# Varying a minibinder against a Zf-CGNR protein from Deinococcus wulumuqiensis

One histidine stands at the middle of this site, projecting from a target helix into a cluster of the binder's aromatic rings. The target is a Zf-CGNR multi-domain protein from Deinococcus wulumuqiensis, possibly just one domain of it, and the binder is a helical miniprotein of 63 residues.

Target sequence: MPLKTYDTQSDIRSQMSFTRYYETLLGLTERLINSHDVMRQEPESLHTVDDLLALLGDAPFPRPAFRPSDVARVRSIREHLRHLFLDDSLEGALNLALQNVQTRIRVASPGGQGLLAVPAETSASRQVYAASLIGLAWAFEQYGSERFRTCQATPCEDVFVDTTKNGQRRFCGPRCANRAHSRAFRERESVT

Starting binder: MAEVIREAFKLLREAYKQGKVKSPKELYELFYEYISSDDSKDKEAEKAFEKIIEKLKEALKKK

A model of the two together, with the target as the first chain:
């Protein structure tokens, strides 16, 4: 009678890696910054609390429930995060912004690589802000400021951190890559 | 509001690149006050951001 063979899904989730936590925060931050997308007919995608919930997904931090007024606050936080992302002095800008949020240290579960920095704000919108800053700070430490990029398929303004091994990512996703490739092909075909 | 703040930070980046401002302090302090406040003061906050935008535009026009 092997009781030890039962589902261990809770154990797997409790072993979430140090790297996976920070990668999740980085992904959230990129989605937040790119939630205003000039390539769409309606560039703004954050209109309601439900839009904020969809943006967050399974965010790895607790927060109070969003209020309708948090939509405007999160959109404004997005604009500051975009500014930080584009700053020529990224390390200094991140450290200054981190001084303005509350964070705590948590001990990672067995198999972790150390202490987790977690957001510790009392409002939902500021909790998103703190979490996003932590994600950007981690990405800066892992990849350096030269990997913080804007999509090269103009006029797209999406941002991303290039986490690829070769460091040569140019586009925010396949759609922009395909658009840029098609333009380059047509330009070569029209040369006489 | 987000559009106003977007413009303010874009102008700050331009002014900073041109050496026309020494510190982002005023804009950052206003931003942190805004995201920490309730919405009853949103009109006052928007006017304050618009004043910073005017200052940044003037700084960009000086030699």
């Amino acid at each position: 009678m092997p009781l030890k063979t039962y589902d261990t899904q809770s154990d797997i989730r409790s072993q979430m890696s140090f790297t996976r936590y920070y990668e999740t925060l980085l992904g959230l931050t990129e989605r937040l910054i790119n939630s205003h997308d000039v390539m769409r007919q309606e560039p703004e995608s954050l209109h309601t609390v439900d839009d904020l919930l969809a943006l967050l997904g399974d965010a790895p931090f607790p927060r109070p429930a969003f209020r309708p007024s948090d939509v405007a606050r999160v959109r404004s936080i997005r604009e500051h995060l975009r500014h930080l992302f584009l700053d020529d002095s990224l390390e200094g800008a991140l450290n200054l912004a981190l001084q303005n949020v509350q964070t705590r240290i948590r001990v990672a579960s067995p198999g972790g690589q150390g202490l987790l920095a977690v957001p510790a704000e009392t409002s939902a919108s500021r909790q998103v802000y703190a979490a996003s800053l932590i994600g950007l700070a981690w990405a800066f430490e892992q990849y350096g400021s030269e990997r913080f990029r804007t999509c090269q398929a103009t006029p797209c303004e999406d941002v991303f951190v290039d986490t690829t091994k070769n460091g040569q990512r140019r586009f925010c996703g396949p759609r922009c890559a395909n658009r840029a490739h098609s333009r380059a092909f047509r330009e070569r075909e029209s040369v006489t | 509001m987000a559009e106003v703040i977007r413009e303010a930070f874009k102008l700050l980046r331009e002014a900073y690149k041109q050496g026309k401002v020494k510190s982002p302090k005023e804009l950052y302090e206003l931003f942190y006050e805004y995201i920490s406040s309730d919405d009853s003061k949103d009109k006052e906050a928007e006017k304050a951001f618009e004043k910073i935008i005017e200052k940044l535009k003037e700084a960009l026009k000086k030699k």

All structures here were computed, and each change in binding reflects how a structure prediction model rated the variant's interface, with nothing measured.

That histidine is the target's His80. In the starting model it was surrounded by Phe9 from the binder's first helix and Phe31 and Tyr32 from its second. To one side lay the target's His83 and Leu96. To the other lay Ser76, Ile77 and Arg73, the last meeting the end of the binder's second helix and the acidic stretch beyond. Each substitution was made on the working design, meaning the best binder up to that point.

## 1. p.Asp38Tyr

Given p.Asp38Tyr, the binder was predicted to bind the target worse. Asp38, in the loop after the second helix, hydrogen-bonded to the target's Arg73 through the backbone, and tyrosine kept that bond, so the contacts did not explain the decline. A bulky, neutral ring may simply have been a poor fit for this loop beside an arginine. The starting binder remained the working design.

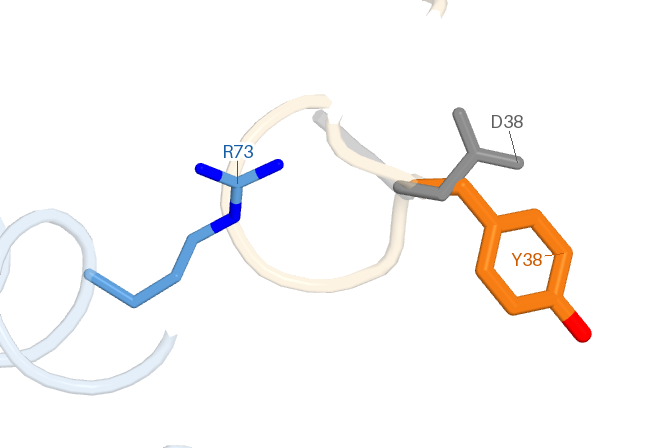
The p.Asp38Tyr substitution beside target Arg73, with the old side chain in gray, the new one in orange and the target in blue. These views use one predicted model apiece and draw its polar contacts as dashes; the text counts only contacts that most of the models share.

## 2. p.Phe31Asp

Following p.Phe31Asp, modelled binding was far weaker. Phe31, on the second helix, had rested against the target's Ser76, Ile77, His80 and Tyr129. Aspartate reached only His80, albeit with a hydrogen bond. The binder's Phe9 also lost His80, its Arg13 came off His83, and its Tyr34 lost a hydrogen bond to Arg73. Putting a small, charged group in place of a well-enclosed ring probably cost both packing and desolvation. Phe31 was kept.

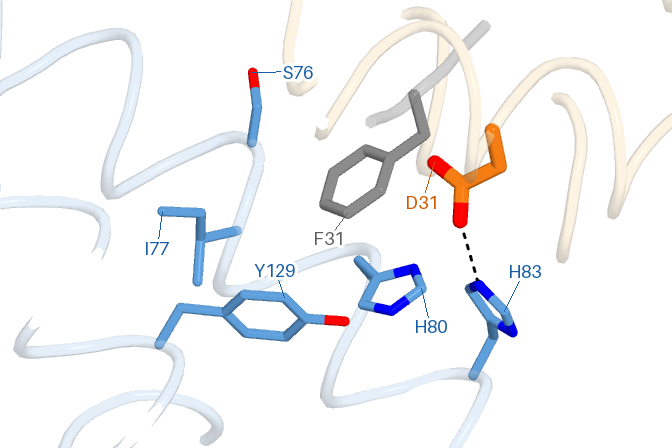
The p.Phe31Asp substitution with target Ser76, Ile77, His80, His83 and Tyr129.

## 3. p.Phe31Trp

Against the target, the p.Phe31Trp variant was computed to perform about on par with the working design. The indole retained all of phenylalanine's partners and added a hydrogen bond to the target's Ser76. Nearby contacts were traded, with the binder's Leu12 replacing Arg13 against His83 and its Ile35 leaving Ile77. Set beside the aspartate, this suggested that aromatic bulk was what mattered here. With no gain, the substitution was not carried forward.

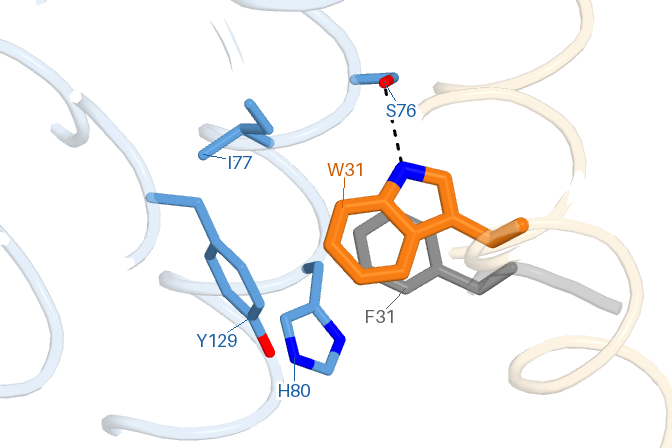
The p.Phe31Trp substitution with target Ser76, Ile77, His80 and Tyr129.

## 4. p.Met1Thr

With p.Met1Thr, the binder was expected to bind worse. Its N-terminal methionine had only grazed the target's Ser76, and the shorter threonine made no consistent contact. Further along, the binder's Leu12 again displaced Arg13 at His83, but that exchange had come without penalty in the previous variant. The contacts offered no good explanation, and Met1 stayed.

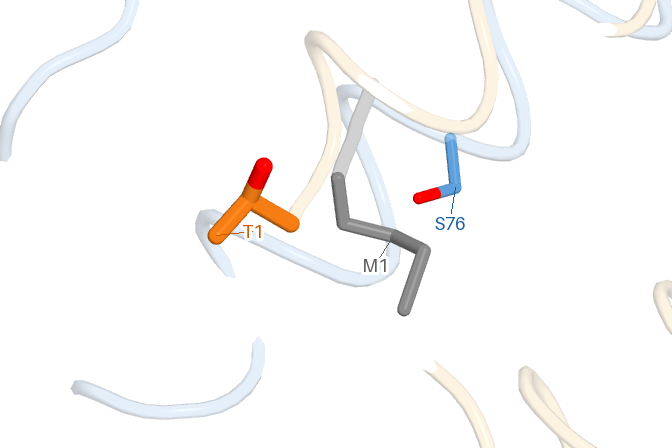
The p.Met1Thr substitution near target Ser76.

## 5. p.Phe9Trp

After p.Phe9Trp, predicted binding was about as strong as before. Both rings lay against the target's His80 and His83 from the binder's first helix. Elsewhere the binder's Arg13 gained a salt bridge to Asp88, Tyr28 reached Asn100, and Tyr32 made a backbone hydrogen bond with Arg126, all without net benefit. Phenylalanine apparently covered the histidines well enough, and it was retained.

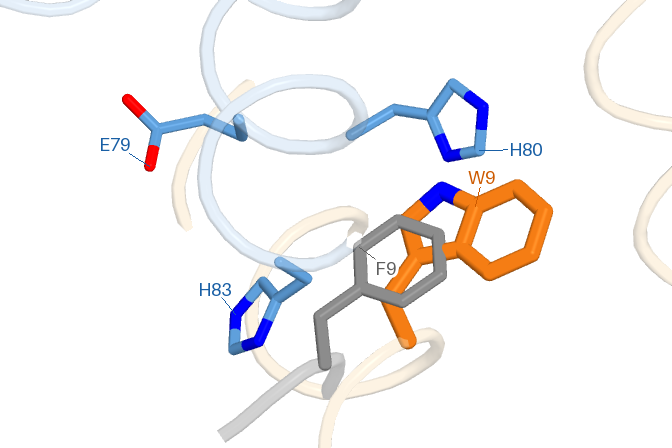
The p.Phe9Trp substitution with target Glu79, His80 and His83.

## 6. p.Tyr32Phe

The p.Tyr32Phe variant outperformed the working design in the prediction. Tyr32, on the second helix, had contacted the target's His80, Asn100 and Tyr129. Phenylalanine kept His80 and Asn100 but exchanged Tyr129 for Leu96 and Ala97. Removing the hydroxyl plausibly let the ring settle against this nonpolar patch without burying a polar group.

New hydrogen bonds also appeared, from the binder's Tyr28, Tyr34 and Asp39 to the target's Asp87, Ser76 and Ser69 respectively, while Ile35 lost touch with Ile77. This variant became the working design.

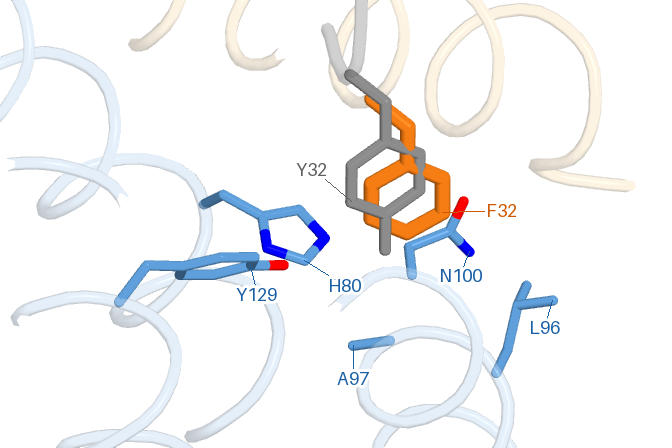
The p.Tyr32Phe substitution with target His80, Leu96, Ala97, Asn100 and Tyr129.

## 7. p.Tyr34Trp

Once given p.Tyr34Trp, the binder was predicted to bind less well. Tyr34, late in the second helix, had lain against the target's Arg73 and Ser76 and hydrogen-bonded to both. Tryptophan preserved the packing and the backbone bond to Arg73 but lost the side-chain hydrogen bonds. The binder's Phe31 also left Ser76, and Ile35 shifted from Tyr129 toward Ile77 and Arg73. This polar spot seemed to suit a phenol better than the larger indole, and Tyr34 stayed.

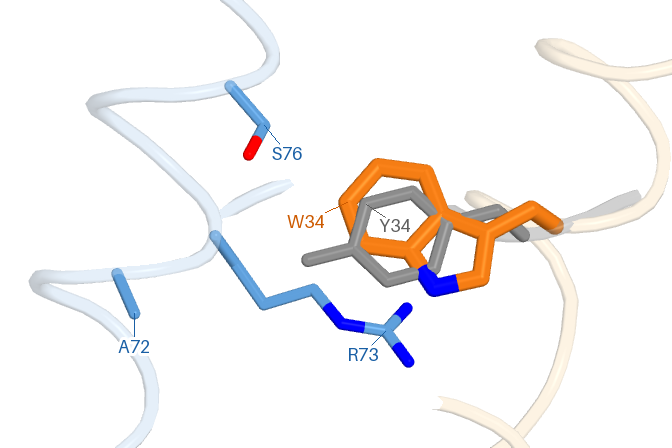
The p.Tyr34Trp substitution with target Ala72, Arg73 and Ser76.

## 8. p.Tyr28His

Following p.Tyr28His, the binder was modelled as binding more strongly. Tyr28, on the second helix, had hydrogen-bonded to the target's His83 and Asp87 while leaning on His83 and Leu96. Histidine gave up Asp87, kept Leu96, and hydrogen-bonded to both His80 and His83, also resting against His80. A compact imidazole can both donate and accept, which probably suited it to joining the target's histidine pair.

The binder's Arg13 swapped a hydrogen bond with the Leu86 backbone for one with His83, and Tyr34 lost its side-chain bond to Arg73. The working design now carried p.Tyr28His + p.Tyr32Phe.

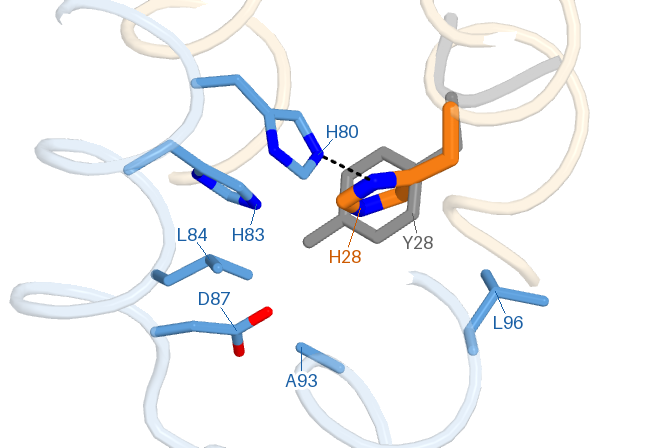
The p.Tyr28His substitution with target His80, His83, Leu84, Asp87, Ala93 and Leu96.

## 9. p.Ala2Gly

Against the target, p.Ala2Gly was computed to perform far worse than the working design. Ala2, at the start of the first helix, had set its methyl against the target's Arg75, whereas glycine only brushed Arg75, Ser76 and Glu79. The binder's Tyr34 also switched its side-chain hydrogen bond from Ser76 to Arg73. The penalty was large for one methyl group, so glycine's tendency to fray a helix may have contributed. Ala2 was kept.

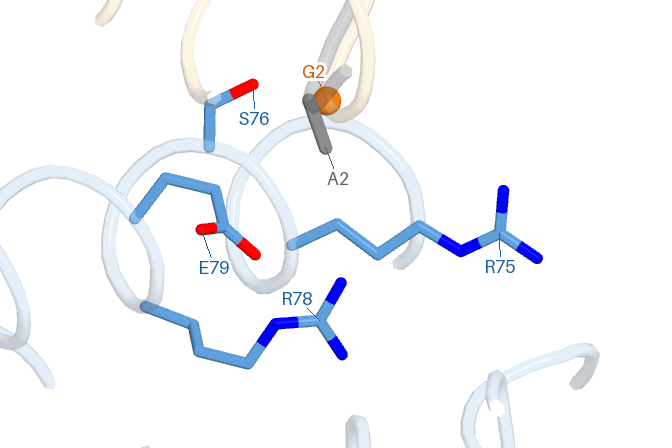
The p.Ala2Gly substitution with target Arg75, Ser76, Arg78 and Glu79.

## 10. p.Ile5Val

With p.Ile5Val, the binder was expected to bind no differently. Ile5, on the first helix, had touched the target's Ser76 and Glu79. The shorter valine held only Glu79, while the binder's Arg6 came to lie against Arg82. The reach to Ser76 appeared dispensable, but the working design kept isoleucine.

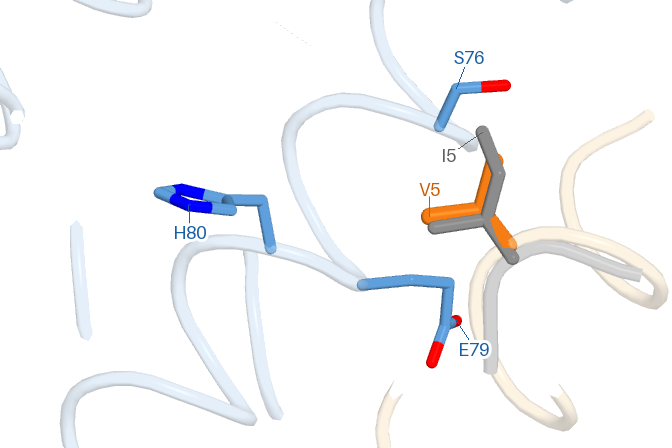
The p.Ile5Val substitution with target Ser76, Glu79 and His80.

## 11. p.Phe32Met

After p.Phe32Met, predicted binding was weaker. The binder shifted on the target, and methionine abandoned His80, Leu96, Ala97 and Asn100 for Val101, Arg126 and Tyr129. On the binder's first helix, Ala2 moved from Arg75 to Glu79 and Ile5 lost its contacts, although Arg13 found Asp87 and Tyr16 found Leu96. A flexible chain seemed unable to hold the binder in register as the flat ring had. Phe32 stayed.

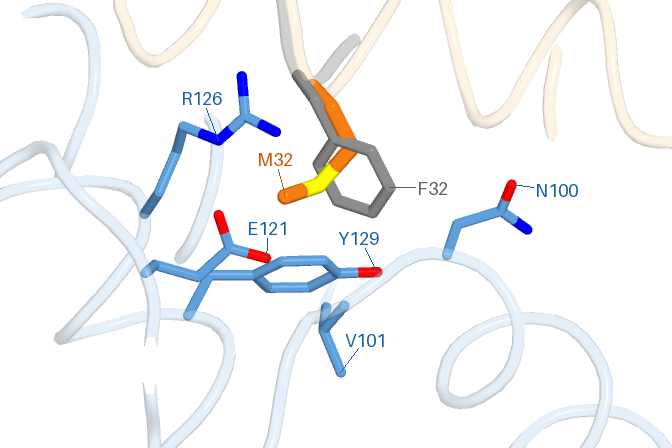
The p.Phe32Met substitution, with the old binder laid onto the new pose, beside target Asn100, Val101, Glu121, Arg126 and Tyr129.

## 12. p.Asp38Glu

The p.Asp38Glu variant came out level with the working design in the prediction. By this stage the binder's Asp38 made only glancing contact with the target's Arg73. Glutamate kept the charge and restored the backbone hydrogen bond, which evidently added little. It was not adopted.

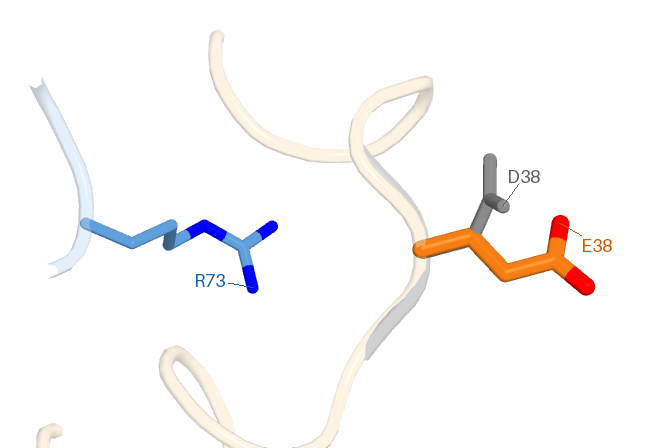
The p.Asp38Glu substitution beside target Arg73.

## 13. p.Asp38Ser

Given p.Asp38Ser, the binder was predicted to bind much as before. Serine, like aspartate, scarcely reached the target's Arg73, so a negative charge seemed unnecessary at this loop position. The earlier tyrosine result therefore more likely reflected bulk or aromatic character than lost charge, though it came from a different working design. Asp38 remained.

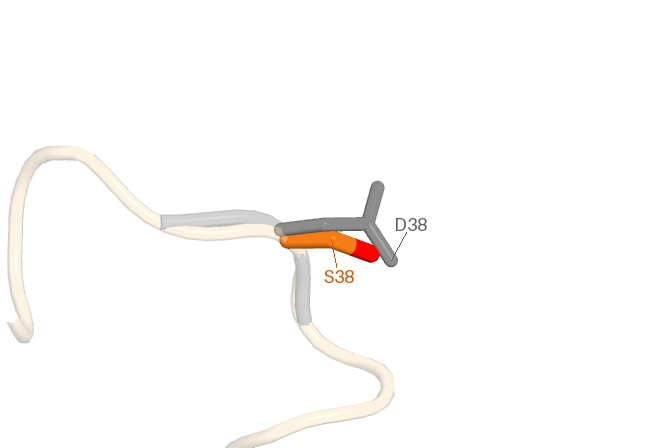
The p.Asp38Ser substitution, with no target residue close enough to be drawn.

## 14. p.Phe32Ile

Following p.Phe32Ile, modelled binding fell sharply. Isoleucine touched the target's Asn100 and Tyr129 but missed His80, Leu96 and Ala97. The binder's Ile5 also lost Ser76 and Glu79, and its Arg6 stopped resting against His36. Gains elsewhere, including a salt bridge from its Lys17 to Asp88, did not compensate. As with methionine, hydrophobicity alone seemed insufficient, and this short, branched side chain probably could not span the patch. Phe32 was kept.

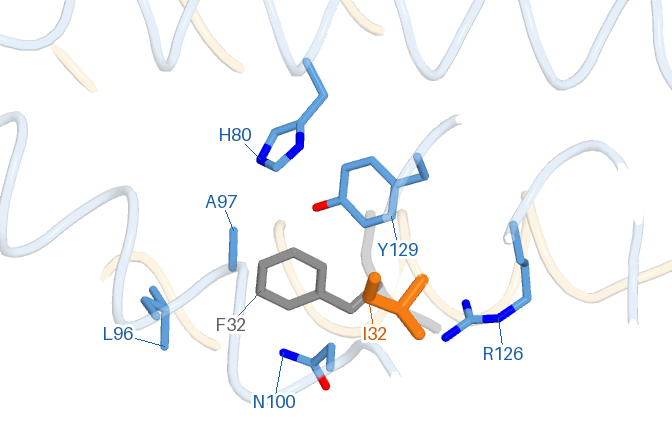
The p.Phe32Ile substitution with target His80, Leu96, Ala97, Asn100, Arg126 and Tyr129.

## 15. p.Asp39Glu

Against the target, p.Asp39Glu was computed to match the working design. Asp39, in the binder's loop, had hydrogen-bonded to the target's Ser69 and formed a salt bridge with Arg73. The longer glutamate held Ser69 and paired with Arg67 instead. Trading one arginine for another appeared to be an even exchange, and Asp39 stayed.

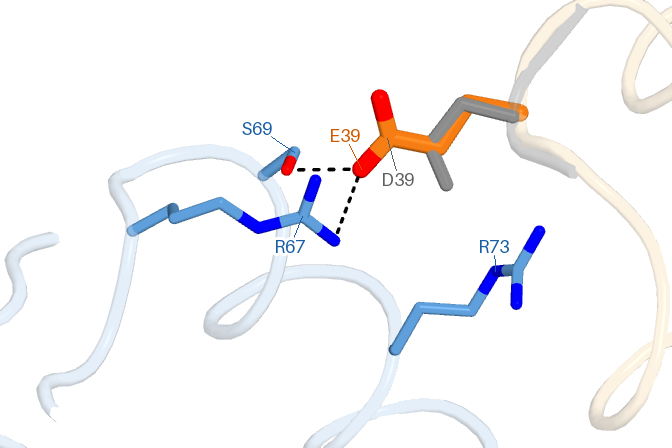
The p.Asp39Glu substitution with target Arg67, Ser69 and Arg73.

## 16. p.Asp42Glu

With p.Asp42Glu, expected binding was essentially unchanged. Either acid, on the binder's third helix, formed a salt bridge with the target's Arg73, whose flexibility presumably absorbed the difference in length. The binder's Tyr34 and the Asp38 backbone regained hydrogen bonds to that arginine, to no clear advantage. The substitution was not carried forward.

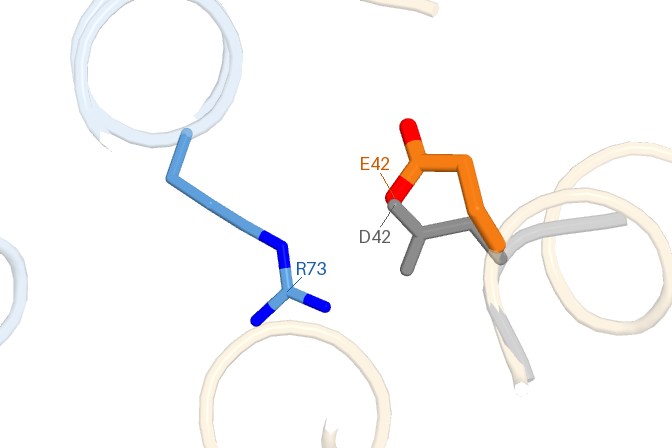
The p.Asp42Glu substitution beside target Arg73.

## The resulting binder

The best design was p.Tyr28His + p.Tyr32Phe. It was predicted to bind better than the starting binder, and its interface was modelled with confidence.

Final binder: MAEVIREAFKLLREAYKQGKVKSPKELHELFFEYISSDDSKDKEAEKAFEKIIEKLKEALKKK

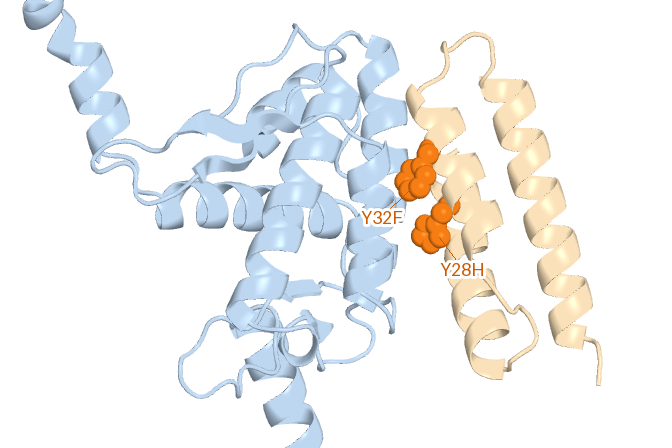
The whole final complex, with the target in pale blue, the binder in pale orange and the side chains of p.Tyr28His + p.Tyr32Phe as orange spheres.

## What this target wants

The predictions favored a binder that surrounds the target's His80 with rings from binder positions 9, 28, 31 and 32. Position 32 was the most selective, with phenylalanine, which reached Leu96 and Ala97, preferred to tyrosine, methionine and isoleucine. At 28, histidine bonded to both His80 and His83 and did better than tyrosine. Positions 9 and 31 accepted either phenylalanine or tryptophan.

Toward the edges, the models favored alanine at binder position 2 against Arg75, and tyrosine at 34 against Arg73 and Ser76. Either acid served at 39 and 42 beside the target's arginines, position 5 took isoleucine or valine, and 38 tolerated aspartate, glutamate or serine. The binder's Arg6, paired with Glu79, and Arg13, against His83, also contributed contacts but were never varied.

The predictions argued most strongly against aspartate at 31, isoleucine at 32 and glycine at 2. They also disfavored tryptophan at 34, tyrosine at 38 and, for unclear reasons, threonine at 1. Extra polar contacts around the rim often brought no predicted gain, whereas both improvements came from trimming a tyrosine to a smaller ring beside His80.